Q: The target is the LPS-assembly lipoprotein from Xanthomonadales.

Target sequence: MRRAFGATAVVLLLSAVPGVQAREAAPASRRAPTVAIVVSGDAAIAGPARAAIGAVAQQQGFRVIEGRGRLAETDTRPYARKADAVFFVDANPIGTTEVEYYGNLSTLYTAEVSLSAYRPSNGELLWSGPATSVSFSAMNAREKAEEALEPMLADVEQELRRLR

Starting minibinder: MKELIDFIAEEVKKNGGKLTLPVLFEAVDKFLKKNPEVRKLMRKKVREKTKKELAEKLGKEFGIDEEKVIEDATIIFDHFF

Modelled complex:
Amino acid sequence: MRRAFGATAVVLLLSAVPGVQAREAAPASRRAPTVAIVVSGDAAIAGPARAAIGAVAQQQGFRVIEGRGRLAETDTRPYARKADAVFFVDANPIGTTEVEYYGNLSTLYTAEVSLSAYRPSNGELLWSGPATSVSFSAMNAREKAEEALEPMLADVEQELRRLR
Amino acid sequence: MKELIDFIAEEVKKNGGKLTLPVLFEAVDKFLKKNPEVRKLMRKKVREKTKKELAEKLGKEFGIDEEKVIEDATIIFDHFF
Repeated sequence: MRRAFGATAVVLLLSAVPGVQAREAAPASRRAPTVAIVVSGDAAIAGPARAAIGAVAQQQGFRVIEGRGRLAETDTRPYARKADAVFFVDANPIGTTEVEYYGNLSTLYTAEVSLSAYRPSNGELLWSGPATSVSFSAMNAREKAEEALEPMLADVEQELRRLR
Repeated sequence: MKELIDFIAEEVKKNGGKLTLPVLFEAVDKFLKKNPEVRKLMRKKVREKTKKELAEKLGKEFGIDEEKVIEDATIIFDHFF
């Protein structure tokens, strides 16, 4: 009895009494719902952006897989059997501005942030937000990334609800 | 944020009533060193309101073009906040 359950712990996905409820009630819903978050571009923006989306997903009970991609790349194939959705976050660096005062130099960076979501099983576009510019320094990249994504987080939450 | 606006206005007054990026940068830097908690408060909504109020004050007090104040404050506030 214990050895049978211990040995079939690897088959733990199945219901305890396999003959009755497991077959009828929930054949395909045993895996935790999962999203992948793939980032590209400026690391100072991409990391916080991934964290913000990941937090929303985790609050709704999703498991999160992290990935890295290239700007504007939407290759969903690595996630076709691993996730129910893939979010692509591009932080495209588009410029710098420098401010000089009293012989010192401070740099302002600008990135264009965009977010899209795909169904990885078939490559279907689920949602895409408008690209948003964000200007930041070394002191505030995290807060600025959070601000840039904040208007889209309600849409992210809505898309995640649809996948449940 | 009235305290920050008043501090900036005083620094502009010390600069002959003229606003420049270096003057604004130094004013915000000095203010934040004494009041570091302001960084957490200066989120997008508060930041936009502060720029508008700064533009009104510097416009009324020194005759500085309000659009110039908004442009300069956007650059400097994006550095600090």

A: Every structure and effect described here is a computed prediction rather than a measurement.

Q: Would the binder's Phe25Trp/Arg43Tyr variant bind more weakly or more strongly than the start, our first reference?

A: Far more weakly, the prediction says. Trp25 keeps the packing against target Tyr101 and Ser106, reaches Val99 and hydrogen-bonds to Tyr101. Tyr43, however, loses the arginine's contact with target Glu143 and salt bridge to Glu147. That loss may outweigh the gains, though neither replacement is tested alone.

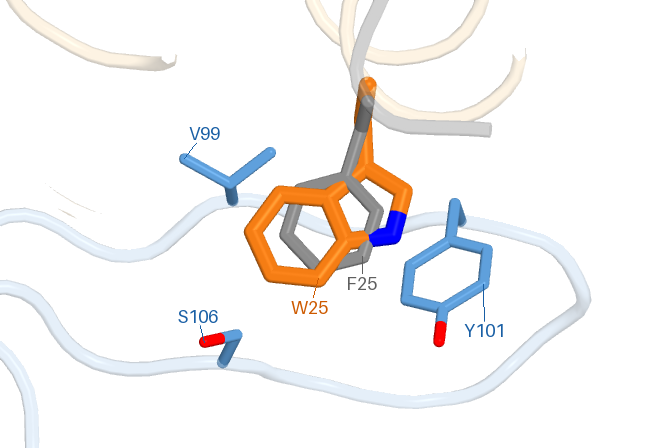
Phe25Trp beside target Val99, Tyr101 and Ser106, with the old side chain gray, the new one orange and target residues blue. In every panel, a dashed line is a polar contact in that particular model; some don't hold up in repeat predictions, and the text doesn't count them.

Q: If we introduce Arg43Thr/Asp78Asn, should the binder improve?

A: No, expect a large decline. In the reference, Arg43 pairs with target Glu147 and Asp78 with target Lys144. Removing both charges plausibly costs both salt bridges, but the variant cannot be placed reliably on the target.

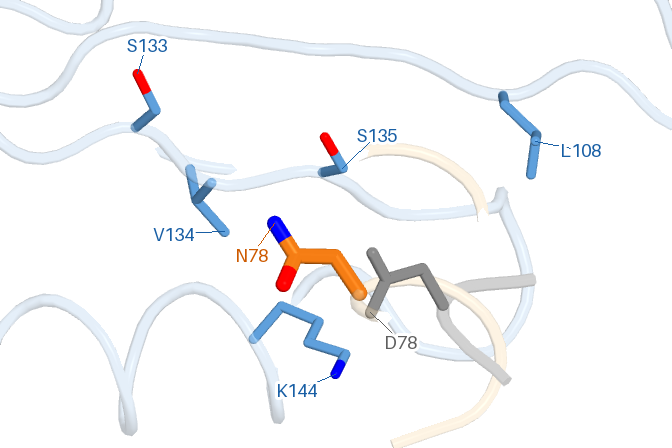
Asp78Asn with target Leu108, Ser135 and Lys144.

Q: Is binding increased, decreased or unchanged by Arg39Phe/His79Tyr?

A: Predicted binding is increased, and this becomes the reference. Phe39 rests against target Met139, which Arg39 only grazes. Tyr79 gives up the histidine's hydrogen bonds to target Ser106 and Leu108, but gains packing against Ser137 and Met139 and a backbone hydrogen bond to Asn140. Both rings may help by covering the nonpolar methionine.

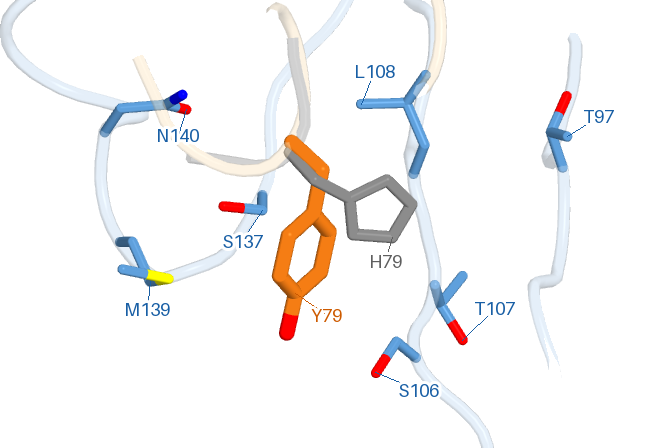
His79Tyr with target Ser106, Thr107, Leu108, Ser137, Met139 and Asn140.

Q: I'm deciding whether to order Ile75Gln/Asp78Trp. Does it bind better or worse than the reference?

A: Much worse, as modelled. Ile75 lies against target Thr97 and Leu108, while Asp78 pairs with target Lys144. The variant has no dependable placement, so I can only infer that it sacrifices both nonpolar packing and a charge pair.

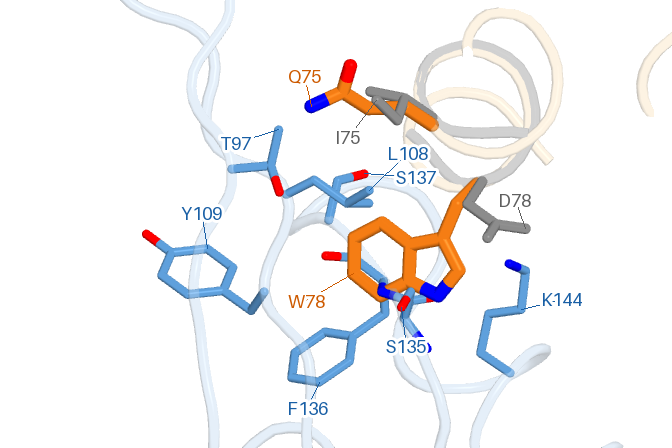
Ile75Gln/Asp78Trp laid onto the reference pose, near target Thr97, Leu108, Ser135 and Lys144.

Q: Should Pro22Gln be avoided?

A: Not necessarily; it is predicted to be neutral, and the reference stays. Pro22 only brushes target Val99, Glu100 and Tyr101, and glutamine is similarly peripheral beside Glu100 and Tyr102, so little seems at stake.

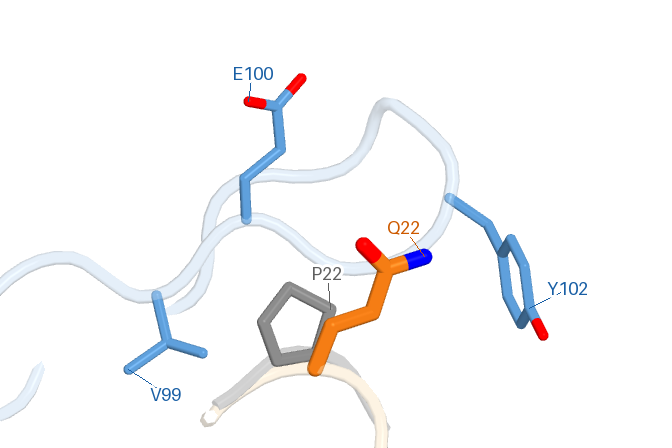
Pro22Gln with target Val99, Glu100 and Tyr102.

Q: Would Phe39Arg/Arg43Thr weaken or strengthen binding?

A: Probably neither; the predictions are roughly equal, so the reference stands. Arg39 loses most of the contact with target Met139. Thr43 has no stable partner, but in this reference Arg43 itself hardly reaches target Glu143 and Glu147. Since Phe39 can be given up here, Tyr79 looks the likelier source of the earlier gain.

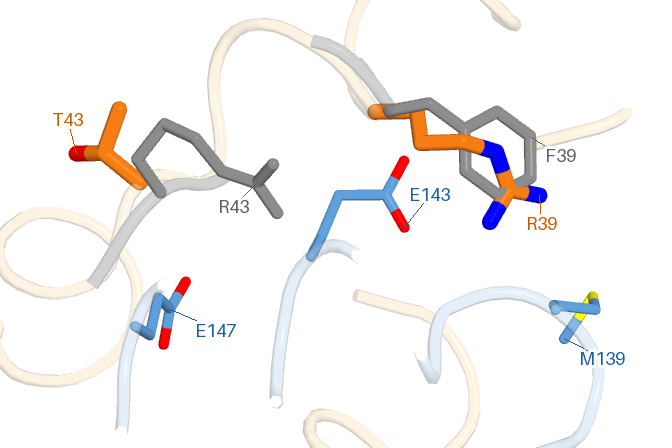
Phe39Arg/Arg43Thr with target Met139, Glu143 and Glu147.

Q: Should we expect an improvement from Asp78Trp alone?

A: No, expect a steep decline. Asp78 fits against target Leu108 and Ser135, makes a backbone hydrogen bond to Asn140 and forms a salt bridge with Lys144. A bulky, uncharged ring probably suits that spot poorly, although its own contacts are uncertain.

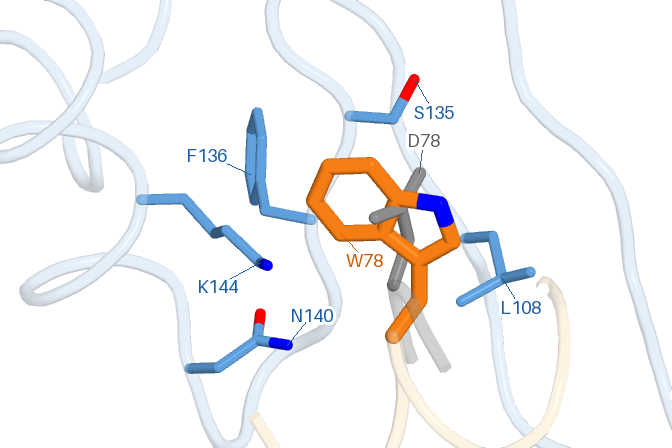
Asp78Trp with target Leu108, Ser135, Asn140 and Lys144.

Q: How would you classify the effect of Phe81Asn on binding?

A: Greatly decreased, in the prediction. Phe81, the binder's last residue, only skims target Asn140 and Lys144, yet the variant has no trustworthy bound arrangement. The contacts do not explain this result.

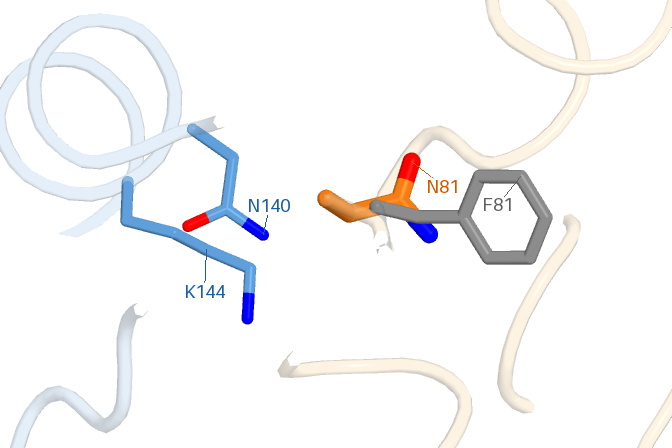
Phe81Asn laid onto the reference pose, near target Asn140 and Lys144.

Q: Suppose I order Phe25Met/Tyr79Lys. Is it better or worse than the reference?

A: Worse; predicted binding drops sharply. Phe25 covers target Val99, Tyr101 and Ser106, and Tyr79 covers target Ser106, Thr107, Ser137 and Met139. Flexible chains, one of them charged, may be poor substitutes for these flat rings, but where they would sit is unclear.

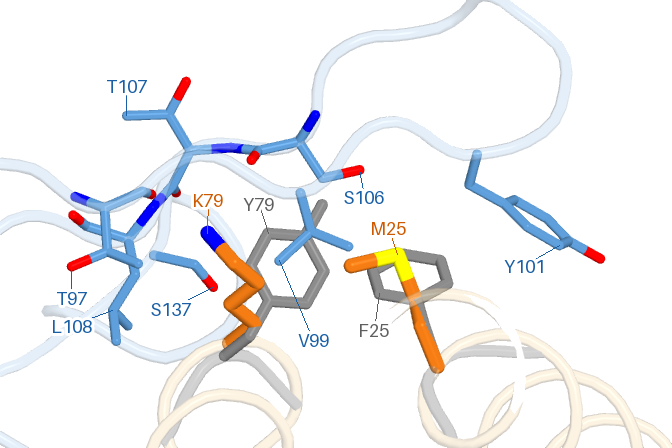
Phe25Met/Tyr79Lys laid onto the reference pose, near target Val99, Tyr101, Ser106 and Ser137.

Q: Is Phe25Met/Tyr79Thr one to avoid?

A: Yes, computed binding falls a long way. Met25 still meets target Val99 and Tyr101 but loses Ser106. Thr79 retains only a backbone hydrogen bond to target Ser137. New contacts between binder Asp29 and target Tyr101 do not compensate. The lost tyrosine packing is the likelier cause, though it is not isolated.

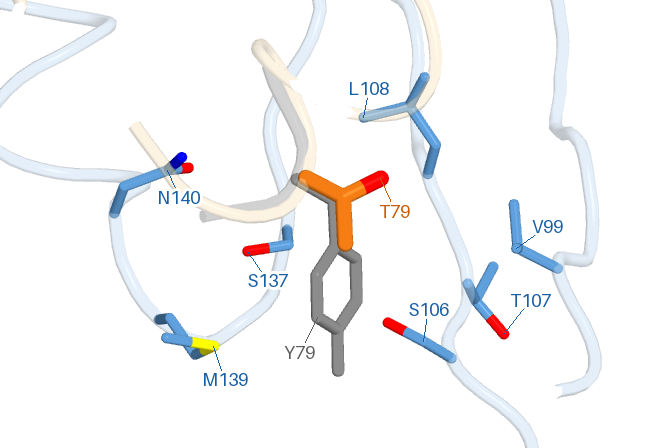
Tyr79Thr with target Ser106, Thr107, Ser137 and Met139.

Q: Would Asp78Asn by itself bind more weakly or more strongly?

A: More weakly, by prediction. Asn78 preserves the packing against target Leu108 and Ser135 and the backbone hydrogen bond to Asn140. At target Lys144, packing and a hydrogen bond replace the salt bridge. With the shape nearly unchanged, this suggests that the negative charge itself matters.

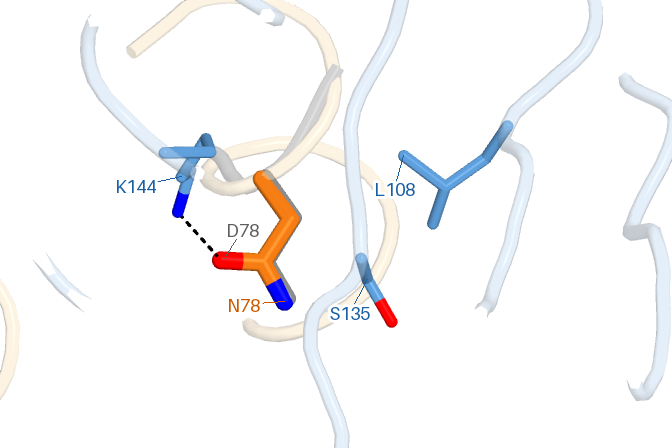
Asp78Asn with target Leu108, Ser135 and Lys144.

Q: If we make Glu26Val/Phe81Asn, is the binder likely to improve?

A: No, a large decline is expected, with no clear bound position. Glu26 lies against target Tyr101 and Tyr102 and hydrogen-bonds to the latter, which valine's side chain cannot do. But Phe81Asn is already very costly alone, so the valine's share is unknown.

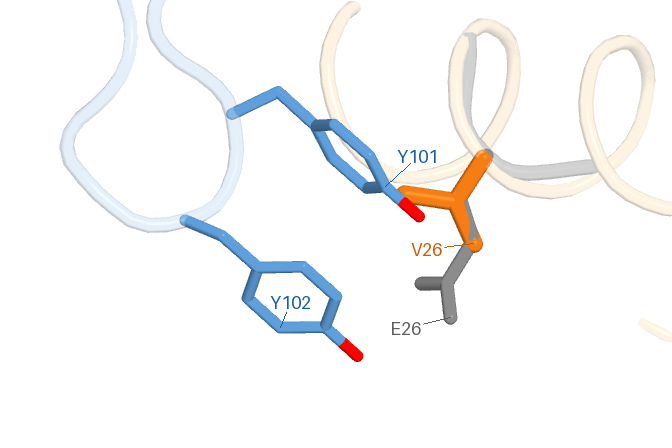
Glu26Val laid onto the reference pose, near target Tyr101 and Tyr102.

Q: Does Ile75Glu/Phe80Asp leave binding increased, decreased or unchanged?

A: Heavily decreased, as computed. Ile75 sits against target Thr97 and Leu108, and Phe80 against target Met139. The new contacts are unresolved, but carboxylates probably pay a price for shedding water against these largely nonpolar surfaces.

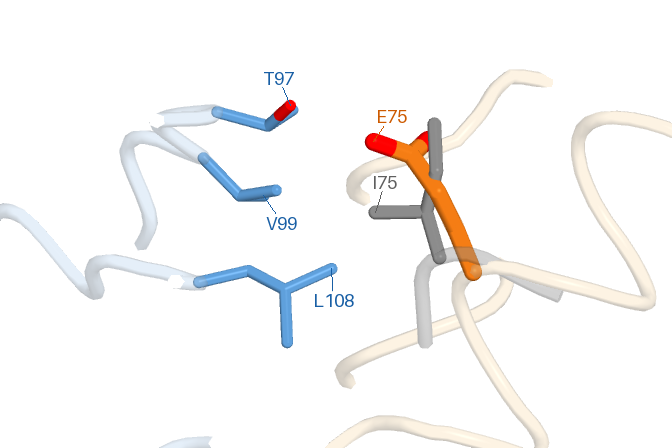
Ile75Glu laid onto the reference pose, near target Thr97, Val99 and Leu108.

Q: I'm considering ordering Leu21Gln. Does it bind better or worse?

A: Better; predicted binding improves, and it becomes the reference. Leu21 touches target Val99, whereas Gln21 has no lasting target contact. Elsewhere, binder Pro22 gains packing with target Tyr102 and binder Phe39 with target Glu143, while binder Phe25 leaves target Ser106. The local contact does not explain the gain; a shift in how the binder sits might.

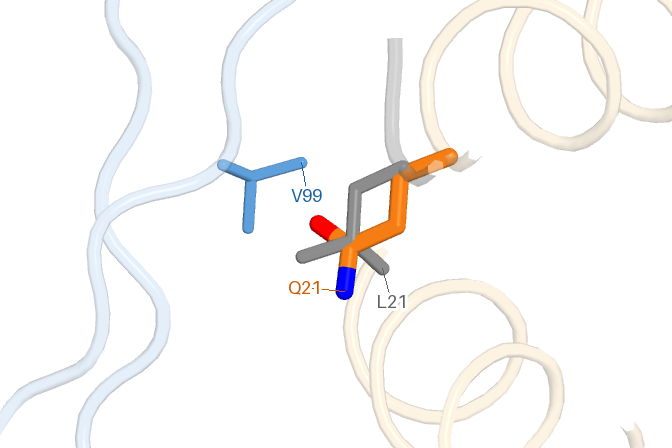
Leu21Gln with target Val99.

Q: Should I steer clear of Gln21Arg/Phe25Thr?

A: No, it boosts predicted binding and is carried forward as the reference. Neither residue at position 21 holds a steady target contact. Thr25 keeps the packing with target Tyr101 but loses Val99, and binder Pro22 loses target Tyr102. These changes offer no clear explanation, and neither replacement can be credited alone.

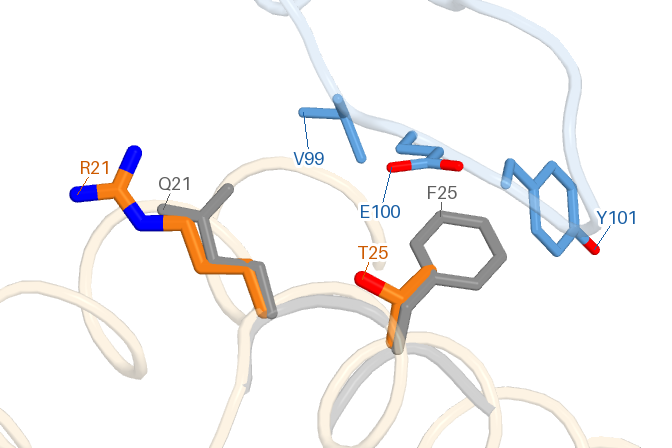
Gln21Arg/Phe25Thr with target Val99, Glu100 and Tyr101.

Q: Would Arg43Asn be weaker or stronger than that reference?

A: Far weaker, according to the prediction. Here Arg43 lies against target Glu143 and forms a salt bridge with Glu147. Short, neutral asparagine cannot supply that bridge, though the variant's placement is uncertain. The earlier tolerance of Arg43Thr alongside Phe39Arg suggests that the arginine matters mainly when it engages these glutamates.

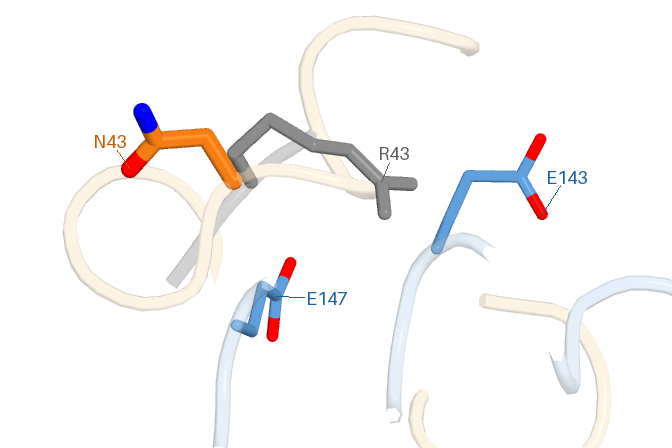
Arg43Asn laid onto the reference pose, near target Glu143 and Glu147.

Q: Which design comes out best overall?

A: The one carrying Leu21Arg/Phe25Thr/Arg39Phe/His79Tyr. It is predicted to bind far better than the start, with a confidently modelled interface.

Its sequence is: MKELIDFIAEEVKKNGGKLTRPVLTEAVDKFLKKNPEVFKLMRKKVREKTKKELAEKLGKEFGIDEEKVIEDATIIFDYFF

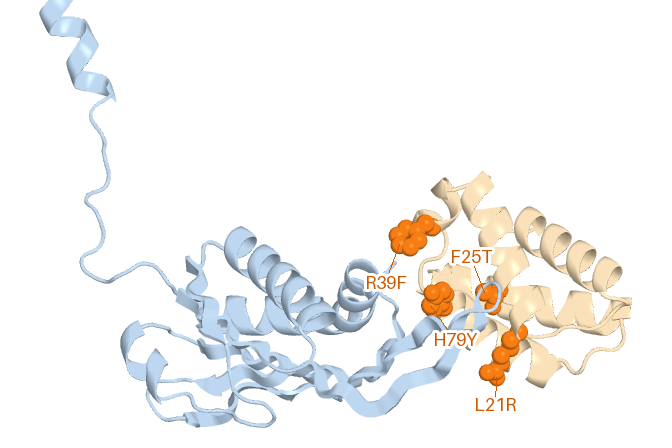
The whole final complex, with the target pale blue, the binder pale orange and side chains that differ from the start as orange spheres.

Q: What does this target want from a binder?

A: The predictions favor an interface anchored by the binder's last helix: a small, negative Asp78 facing target Lys144, an aromatic Tyr79 across target Ser106, Thr107, Ser137 and Met139, and nonpolar Ile75 and Phe80 against target Thr97 and Met139, respectively. They also favor a long, positive Arg43 toward target Glu147, which pairs with binder Arg47 too.

Binder Thr25, Glu26 and Asp29 meet target Tyr101 and Tyr102, and in this design position 25 needs no ring and position 21 no hydrophobic side chain. The predictions argue against neutralizing or enlarging Asp78, removing an engaged Arg43, or putting acids at both 75 and 80. They also disfavor lysine or threonine at 79, at least alongside Met25, and asparagine in place of Phe81, despite that residue's slight contact with the target.